Interviewer: This site mixes greasy and aromatic side chains with charged ones, across helices and short loops. How does a nanobody cover the greasy parts while satisfying the polar groups beside them? The target is a winged helix-turn-helix transcriptional regulator from Pseudomonadota.

Target sequence: MKSEQALETCLCMDLRAAAHRLTQLYDEAMAASGVSVTQFSQLHKLLTMDNPNLKDLAEVTGLDRSTLGRNIRVLEKKGLVTMQVGEDARSKNIQVTAKGKTVFKEAAPHWYAVQANLKDRIGEQGRNQLNHLLGELIGAAS

Starting nanobody: QVQLVESGGGLVQVGGSLRLSCVVSGSKVIEPDMGWYRQAPGKRREMVADIGFLDYIDYAGSVKGRFTISRDNAKKTSYLQMNNVKPEDTGVYYCRLKLFLDYWGQGTQVTVSS

A model of the two together, with the target as the first chain:
């Protein structure tokens, strides 16, 4: 009866394209602050937690510990975080440095400006619908 | 384990005021980014107010100027002050903690009577 569905309806590829373009938009807006949107997000998560380790950060980001370890080392090389031996000598806690806090505070207005522009573009009803649909898709993949 | 508990809901007369609270428990989260959402019968859950890092605040257009979100990080608590309430404010109010996974409270009923 019906022919094969066209490839333009692939939700995965459409979402990846949108995410790629949004990442570029945020990264461009935050370039002068010296962090990518990913690095900004990691600083944010660290700042919301008390003395977190990689396991704690994995739980709030959904990223595996090896990926987080690599990402944290990049932040450490930039002087934005430090790693310290925790209560268990085999675990390391991650702290945002004074420089990291300063960079985060400088970058935050640029992040919020992109958020505001996108919210204006899709409207309040559009934002509510998008949040609902993203939640449904994440739930189906879980 | 992160848990959110709302309180302060109830019956309020049109034009009146009500204050909702949301307490976050969980040893790891000390400066939470919080949101308040509501769901009226037959409608989808909608954002009411968000308070994020560096105290950036966003409101739904329908509540701007009437509702105020705030927080006390020492108490791990978010507040929603609802002033000049209207019948359309009736619904179940949920607090949301925005991490990789969404954390939601059980909700607190707000009913605006004429």
């Amino acid at each position: 009866m019906k022919s094969e569905q066209a490839l333009e309806t692939c939700l995965c590829m459409d979402l990846r394209a949108a995410a790629h373009r949004l990442t570029q938009l945020y990264d461009e807006a935050m370039a002068a602050s010296g962090v990518s949107v990913t690095q900004f997000s990691q600083l944010h998560k660290l700042l919301t937690m008390d003395n977190p380790n990689l396991k704690d950060l994995a739980e709030v980001t959904g990223l595996d510990r090896s990926t987080l370890g690599r990402n944290i080392r990049v932040l450490e090389k930039k002087g934005l975080v430090t790693m310290q031996v925790g209560e268990d000598a085999r675990s390391k806690n991650i702290q945002v440095t004074a420089k990291g806090k300063t960079v985060f505070k400088e970058a935050a207005p640029h992040w919020y400006a992109v958020q505001a522009n996108l919210k204006d573009r899709i409207g309040e009803q559009g934002r509510n619908q998008l949040n609902h649909l993203l939640g449904e898709l994440i739930g189906a993949a879980s | 384990q992160v848990q959110l508990v709302e309180s302060g809901g109830g019956l309020v007369q049109v034009g009146g005021s009500l204050r909702l609270s949301c307490v976050v428990s969980g040893s790891k989260v000390i400066e939470p980014d919080m949101g308040w959402y509501r769901q009226a019968p037959g409608k989808r859950r909608e954002m009411v107010a968000d308070i994020g890092f560096l105290d950036y605040i966003d409101y739904a257009g329908s509540v701007k100027g009437r509702f105020t979100i705030s927080r006390d990080n020492a108490k791990k608590t978010s507040y929603l002050q609802m002033n000049n309430v209207k019948p359309e404010d009736t619904g179940v109010y949920y607090c949301r903690l925005k991490l990789f996974l969404d954390y939601w409270g059980q909700g607190t009923q707000v009913t605006v009577s004429s």

Designer: All the structures and binding effects here come from computer prediction, not laboratory measurement. Numbering is sequential along each chain, rather than by an antibody scheme. Initially, the binder's CDR1 loop follows target Thr48 to Asp50, CDR2 lies against the helices bearing target His44, Phe104 and Tyr112, and CDR3 meets target Val60 to Gly62.

Interviewer: Take binder edits K28L in CDR1, with F53H and Y56E in CDR2. Does predicted binding exceed, match or fall short of the start's?

Designer: It falls far short, and no reliable pose emerges. Binder Lys28 originally forms a salt bridge with target Asp56, Phe53 nestles among target aromatics, and Tyr56 rests on target Tyr112. Making both rings' positions more polar may spoil that packing, but the edits can't be separated. The start remains the working design.

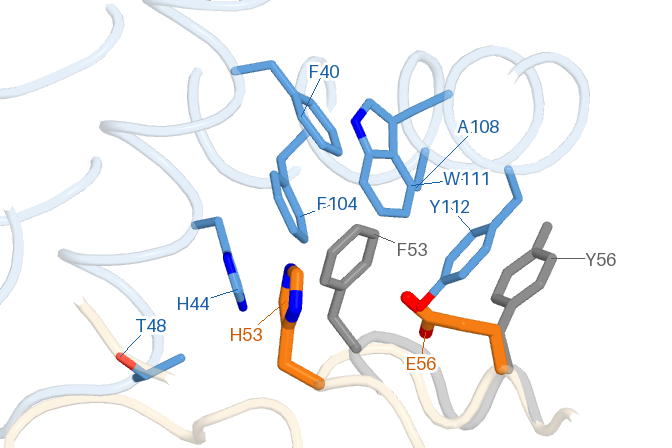
F53H and Y56E are overlaid on the earlier pose near target His44, Phe104 and Tyr112, with old side chains gray, new ones orange and target residues blue. Each close-up shows one of several predicted models, with close polar atoms joined by dashes; the text follows the consensus of the predictions, so the two can differ.

Interviewer: Do I30M and F53P leave the target more firmly bound in the model?

Designer: No, far less firmly, with no trustworthy pose, so neither stays. Binder Ile30 lies against target Met49 and Asp50, which methionine could plausibly manage. Proline removes the aromatic ring at 53 and constrains the backbone, making it the likelier suspect.

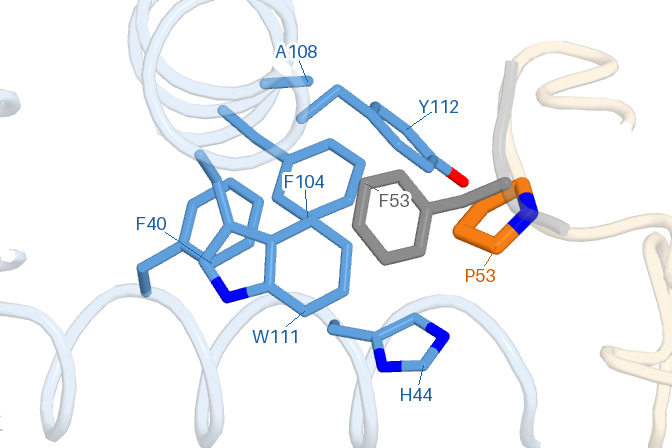
F53P is overlaid on the earlier pose beside target Phe40, His44, Phe104 and Tyr112.

Interviewer: Is V29I with Y56V a predicted gain, a loss or neutral?

Designer: A loss, and both are dropped. Binder Val29 only grazes target Thr48, whereas isoleucine reaches target Met49 and Val60. Val56 still meets target Tyr112. But the pose shifts, breaking hydrogen bonds to target His44 and Asn128 and bringing binder Asp58 near the like-charged target Glu124, which may outweigh the new packing.

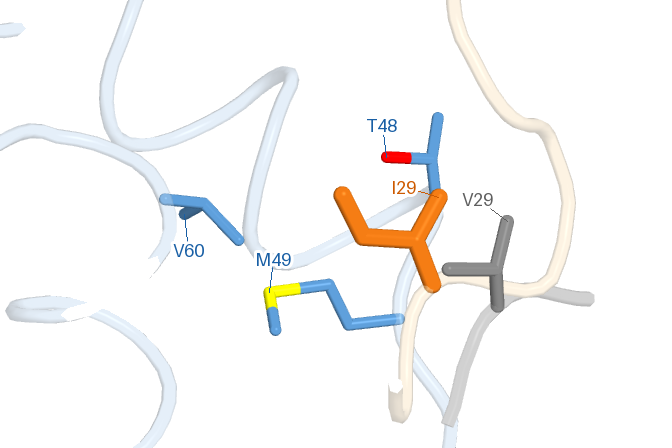
V29I is shown with target Thr48, Met49 and Val60.

Interviewer: True or false: with I30K, the nanobody is expected to bind less well than the working design.

Designer: False; it is predicted to bind better, and I30K is kept. Like isoleucine, Lys30 makes a backbone hydrogen bond with target Thr48 and lies against target Met49 and Asp50, so the contacts don't explain the gain. A positive charge near that aspartate may help, though no salt bridge appears.

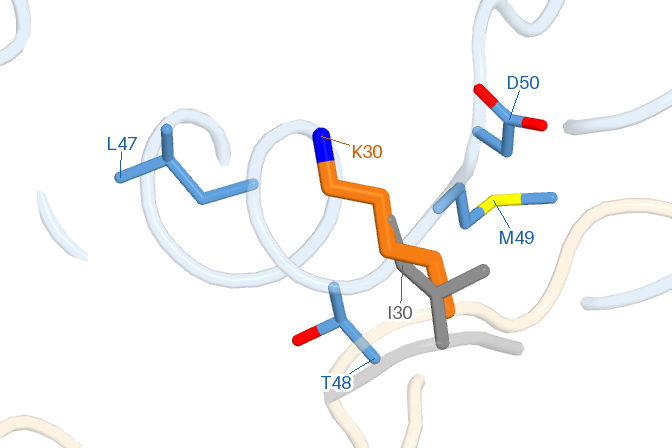
I30K is shown with target Thr48, Met49 and Asp50.

Interviewer: Do K28L and L54Y weaken or strengthen the modelled association?

Designer: They strengthen it, and both join the working design. Leu28 gives up lysine's salt bridge to target Asp56 and hydrogen bond to the target Asn51 backbone. It keeps the backbone bond with target Asp50 and packs against target Met49, Pro52 and Asp56. In CDR2, Leu54 touches only target Lys105, while tyrosine also covers target Phe104 and Ala108. Broader nonpolar contact may be the benefit, though this design can't divide the credit.

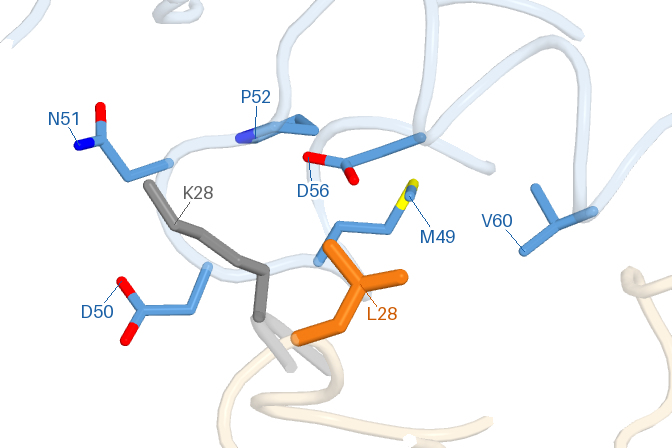
K28L is shown with target Met49, Asp50, Pro52 and Asp56.

Interviewer: With S27D and L28Q, does predicted binding hold, rise or fall short?

Designer: It falls short, so both are discarded. Binder residue 27 merely brushes target Asp50 either way. Gln28 gains a hydrogen bond to target Glu59 but loses leucine's packing. An exposed hydrogen bond may be poor compensation, and Asp27 also adds negative charge near an acidic patch.

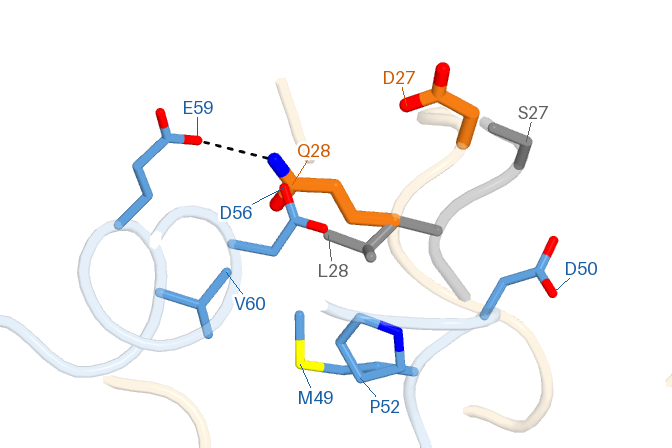
L28Q and S27D are shown with target Met49, Asp50, Pro52, Asp56 and Glu59.

Interviewer: Is the target predicted to be held more firmly with Y54S and L99I?

Designer: No, less firmly, and the working design stands. In CDR3, Ile99 keeps leucine's contacts with target His44 and Lys45 and adds target Thr48. Ser54 loses all of tyrosine's steady contacts, which looks the likelier cost.

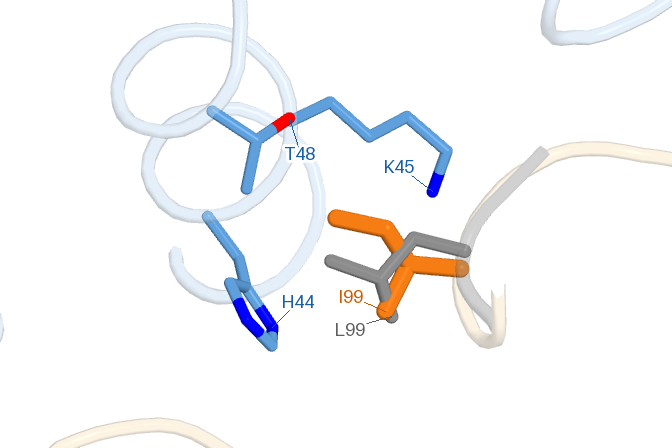
L99I is shown with target His44, Lys45 and Thr48.

Interviewer: How would you label L101R, in CDR3: gain, loss or neutral?

Designer: A large predicted loss, so leucine stays. Binder Leu101 shares a backbone hydrogen bond with target Val60 and leans on target Thr61 and Ile138. Arginine finds no lasting contact, suggesting that this loop, as it stands, can't place it usefully.

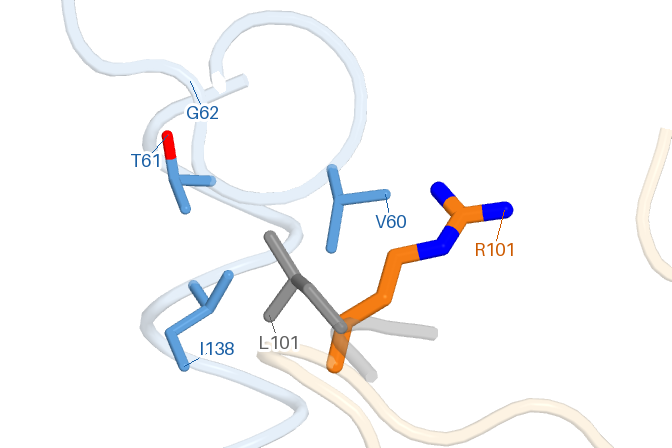
L101R is shown with target Val60, Thr61 and Ile138.

Interviewer: True or false: Y54L lowers predicted binding relative to the working design.

Designer: True, it binds less well in the model, so tyrosine stays. Leucine keeps target Lys105 but loses target Phe104 and Ala108, and neighbouring binder Phe53 loses target Leu47 and Thr48. This single reversal shows that Tyr54 contributes, probably by spreading its ring along the helix.

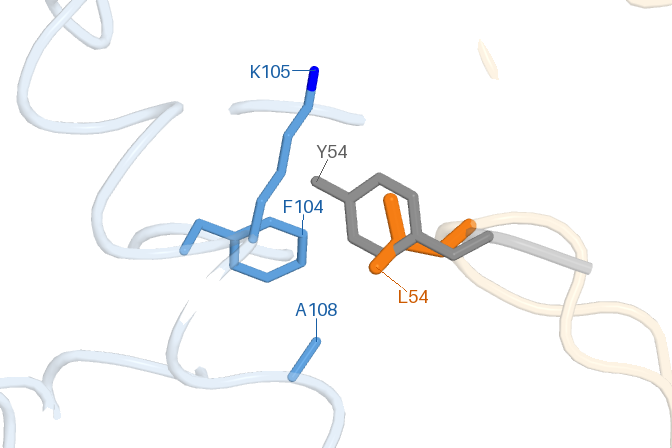
Y54L is shown with target Phe104, Lys105 and Ala108.

Interviewer: Do D33L in CDR1, F100G and L101R together strengthen or weaken the association?

Designer: They are predicted to strengthen it, and all three are carried forward. Leu33 surrenders aspartate's hydrogen bond to target His44, and Gly100 gives up phenylalanine's packing on target Met49 and Val60. But Arg101 now hydrogen-bonds to the backbones of target Glu59 and Thr61, while binder Val2 reaches target Val60. Since L101R alone does badly, context matters. Perhaps glycine lets the loop settle differently, though no edit can claim the gain alone.

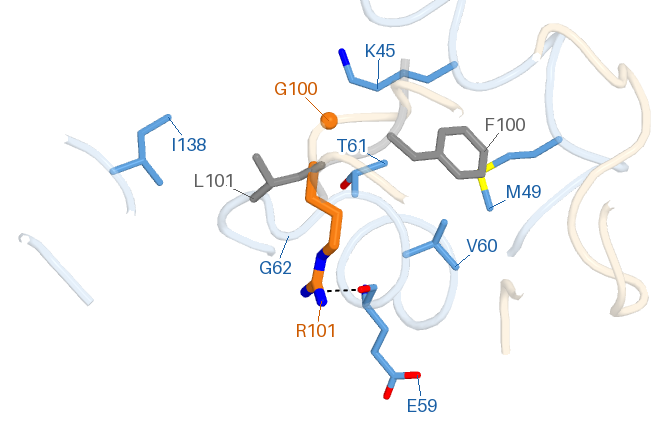
L101R and F100G are shown with target Met49, Glu59, Val60 and Thr61.

Interviewer: In CDR2, do G52V and Y54Q exceed, retain or fall short of the working design's predicted binding?

Designer: They fall well short and are dropped. Gly52 only skims target Tyr112, while Val52 touches target Trp111 and hydrogen-bonds through its backbone to target His44. However, Gln54 holds none of tyrosine's contacts, and binder Phe53 loses target His44 and Leu47. Crowding at 52 and the missing ring could both contribute.

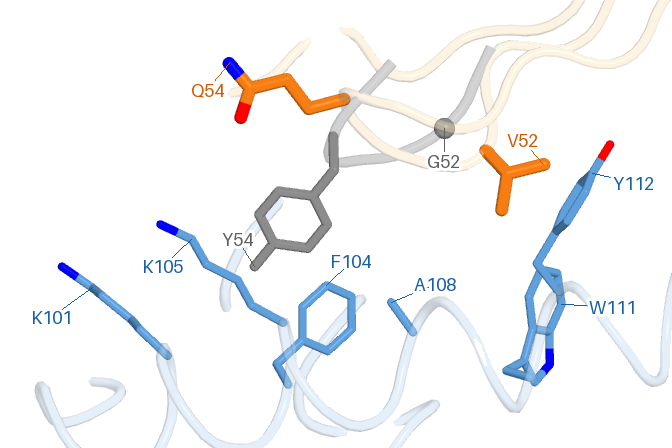
Y54Q and G52V are shown with target Phe104, Lys105, Ala108, Trp111 and Tyr112.

Interviewer: Does F53T give a firmer hold on the target?

Designer: No, a much looser one is predicted, so phenylalanine remains. Threonine preserves the backbone hydrogen bond to target Tyr112 and still touches target His44 and Phe104, but no longer reaches target Leu47. A small polar side chain probably leaves this hydrophobic hollow underfilled.

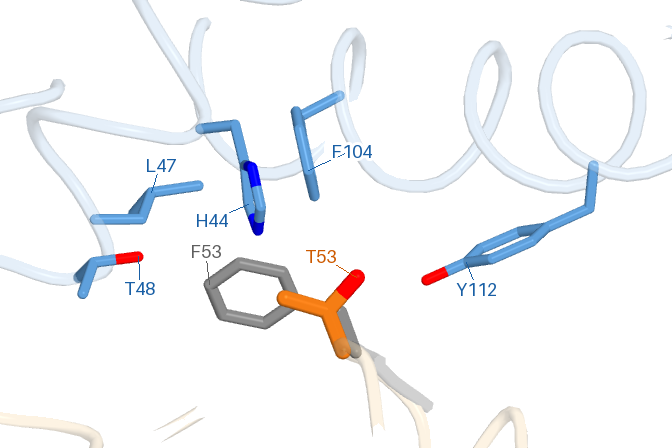
F53T is shown with target His44, Leu47, Phe104 and Tyr112.

Interviewer: Does G100P count as a gain, a loss or neutral?

Designer: A large loss by prediction, and glycine stays. Gly100 hardly meets the target, whereas proline packs against target Met49 and Val60. Yet binder Leu99 loses those same residues, and binder Val2 loses target Val60. Proline seems to displace useful neighbours, and may also stiffen the loop unfavourably.

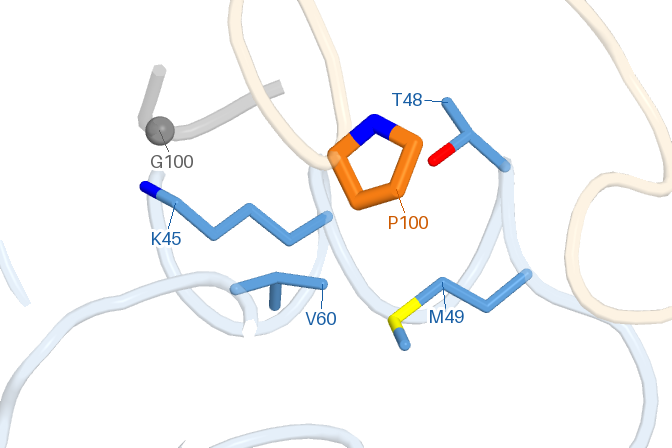
G100P is shown, with the old binder overlaid on the new pose, beside target Met49 and Val60.

Interviewer: True or false: with G52N and Y56W, modelled binding no longer matches the working design's.

Designer: True, it is far weaker, and neither is kept. Asn52, like glycine, scarcely touches target Tyr112. Trp56 adds target Ala108 to tyrosine's contacts with target Pro109 and Tyr112, but binder Phe53 loses its backbone hydrogen bond to target Tyr112. Extra bulk at either position may distort CDR2.

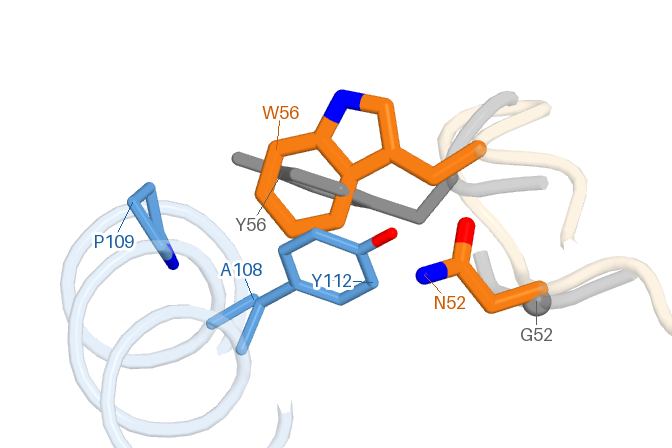
Y56W and G52N are shown with target Ala108, Pro109 and Tyr112.

Interviewer: Do L28W, F53Y and Y56G weaken or strengthen predicted binding?

Designer: They weaken it greatly, leaving no dependable pose, so all are rejected. Tryptophan adds bulk where leucine meets target Asp56, tyrosine brings a hydroxyl to Phe53's greasy niche, and glycine removes the ring lying on target Pro109 and Tyr112. Any of these could be responsible.

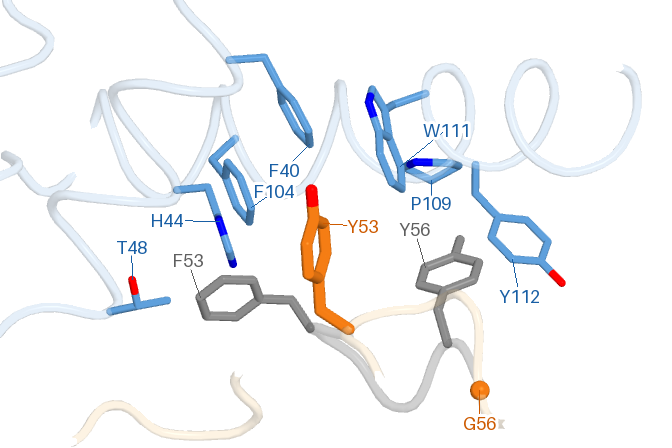
F53Y and Y56G are shown with target His44, Phe104, Pro109 and Tyr112.

Interviewer: With binder edits D50K and Y54H in CDR2, is predicted binding retained, exceeded or reduced?

Designer: Sharply reduced, with no credible pose, and the working design is unchanged. Binder Asp50 has no steady target contact, so reversing its charge might act indirectly. Histidine is smaller and more polar than Tyr54 and may cover target Phe104, Lys105 and Ala108 poorly. The cause remains unresolved.

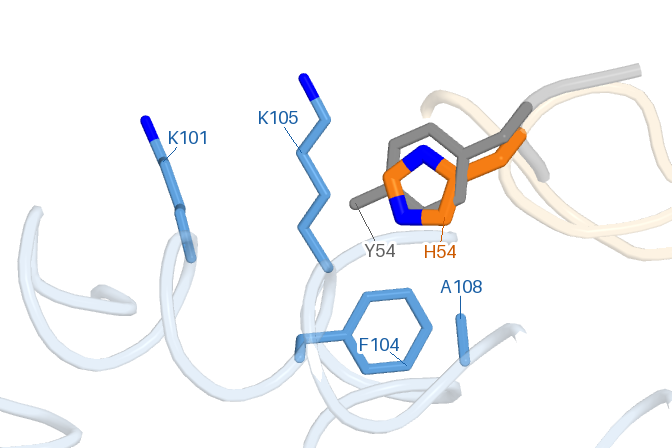
Y54H is overlaid on the earlier pose beside target Phe104, Lys105 and Ala108.

Interviewer: Which design comes out best overall?

Designer: The one carrying K28L, I30K, D33L, L54Y, F100G and L101R. It is predicted to bind far better than the start, with a confidently modelled interface.

Final sequence: QVQLVESGGGLVQVGGSLRLSCVVSGSLVKEPLMGWYRQAPGKRREMVADIGFYDYIDYAGSVKGRFTISRDNAKKTSYLQMNNVKPEDTGVYYCRLKLGRDYWGQGTQVTVSS

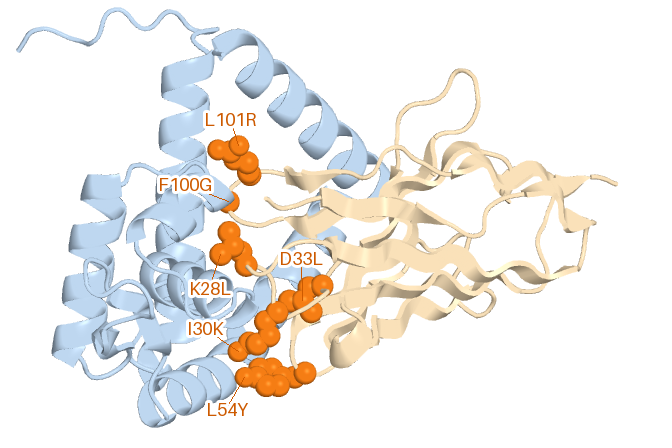
The final complex shows the target in pale blue and the binder in pale orange, with side chains that differ from the start as orange spheres.

Interviewer: What does this target want from a binder?

Designer: The predictions favor aromatic rings in CDR2: Phe53 against target His44, Leu47 and Phe104, Tyr54 across target Phe104, Lys105 and Ala108, and Tyr56 on target Pro109 and Tyr112. Single edits support the first two directly. In CDR1, they favor Leu28 and Lys30, with backbone hydrogen bonds to target Asp50 and Thr48. In CDR3, they favor hydrophobic Leu99 against target Met49 and Val60, and Arg101 bonding to the target backbone, but only in the company of Gly100 and Leu33. Binder Asp58 also pairs with target Lys119 and Arg127, though no edit tests it.

The predictions argue against shrinking the rings at 53 and 54, against proline at 100 and, less certainly, against replacing Gly52. Above all, they discourage adding a contact at the expense of those its neighbours already make.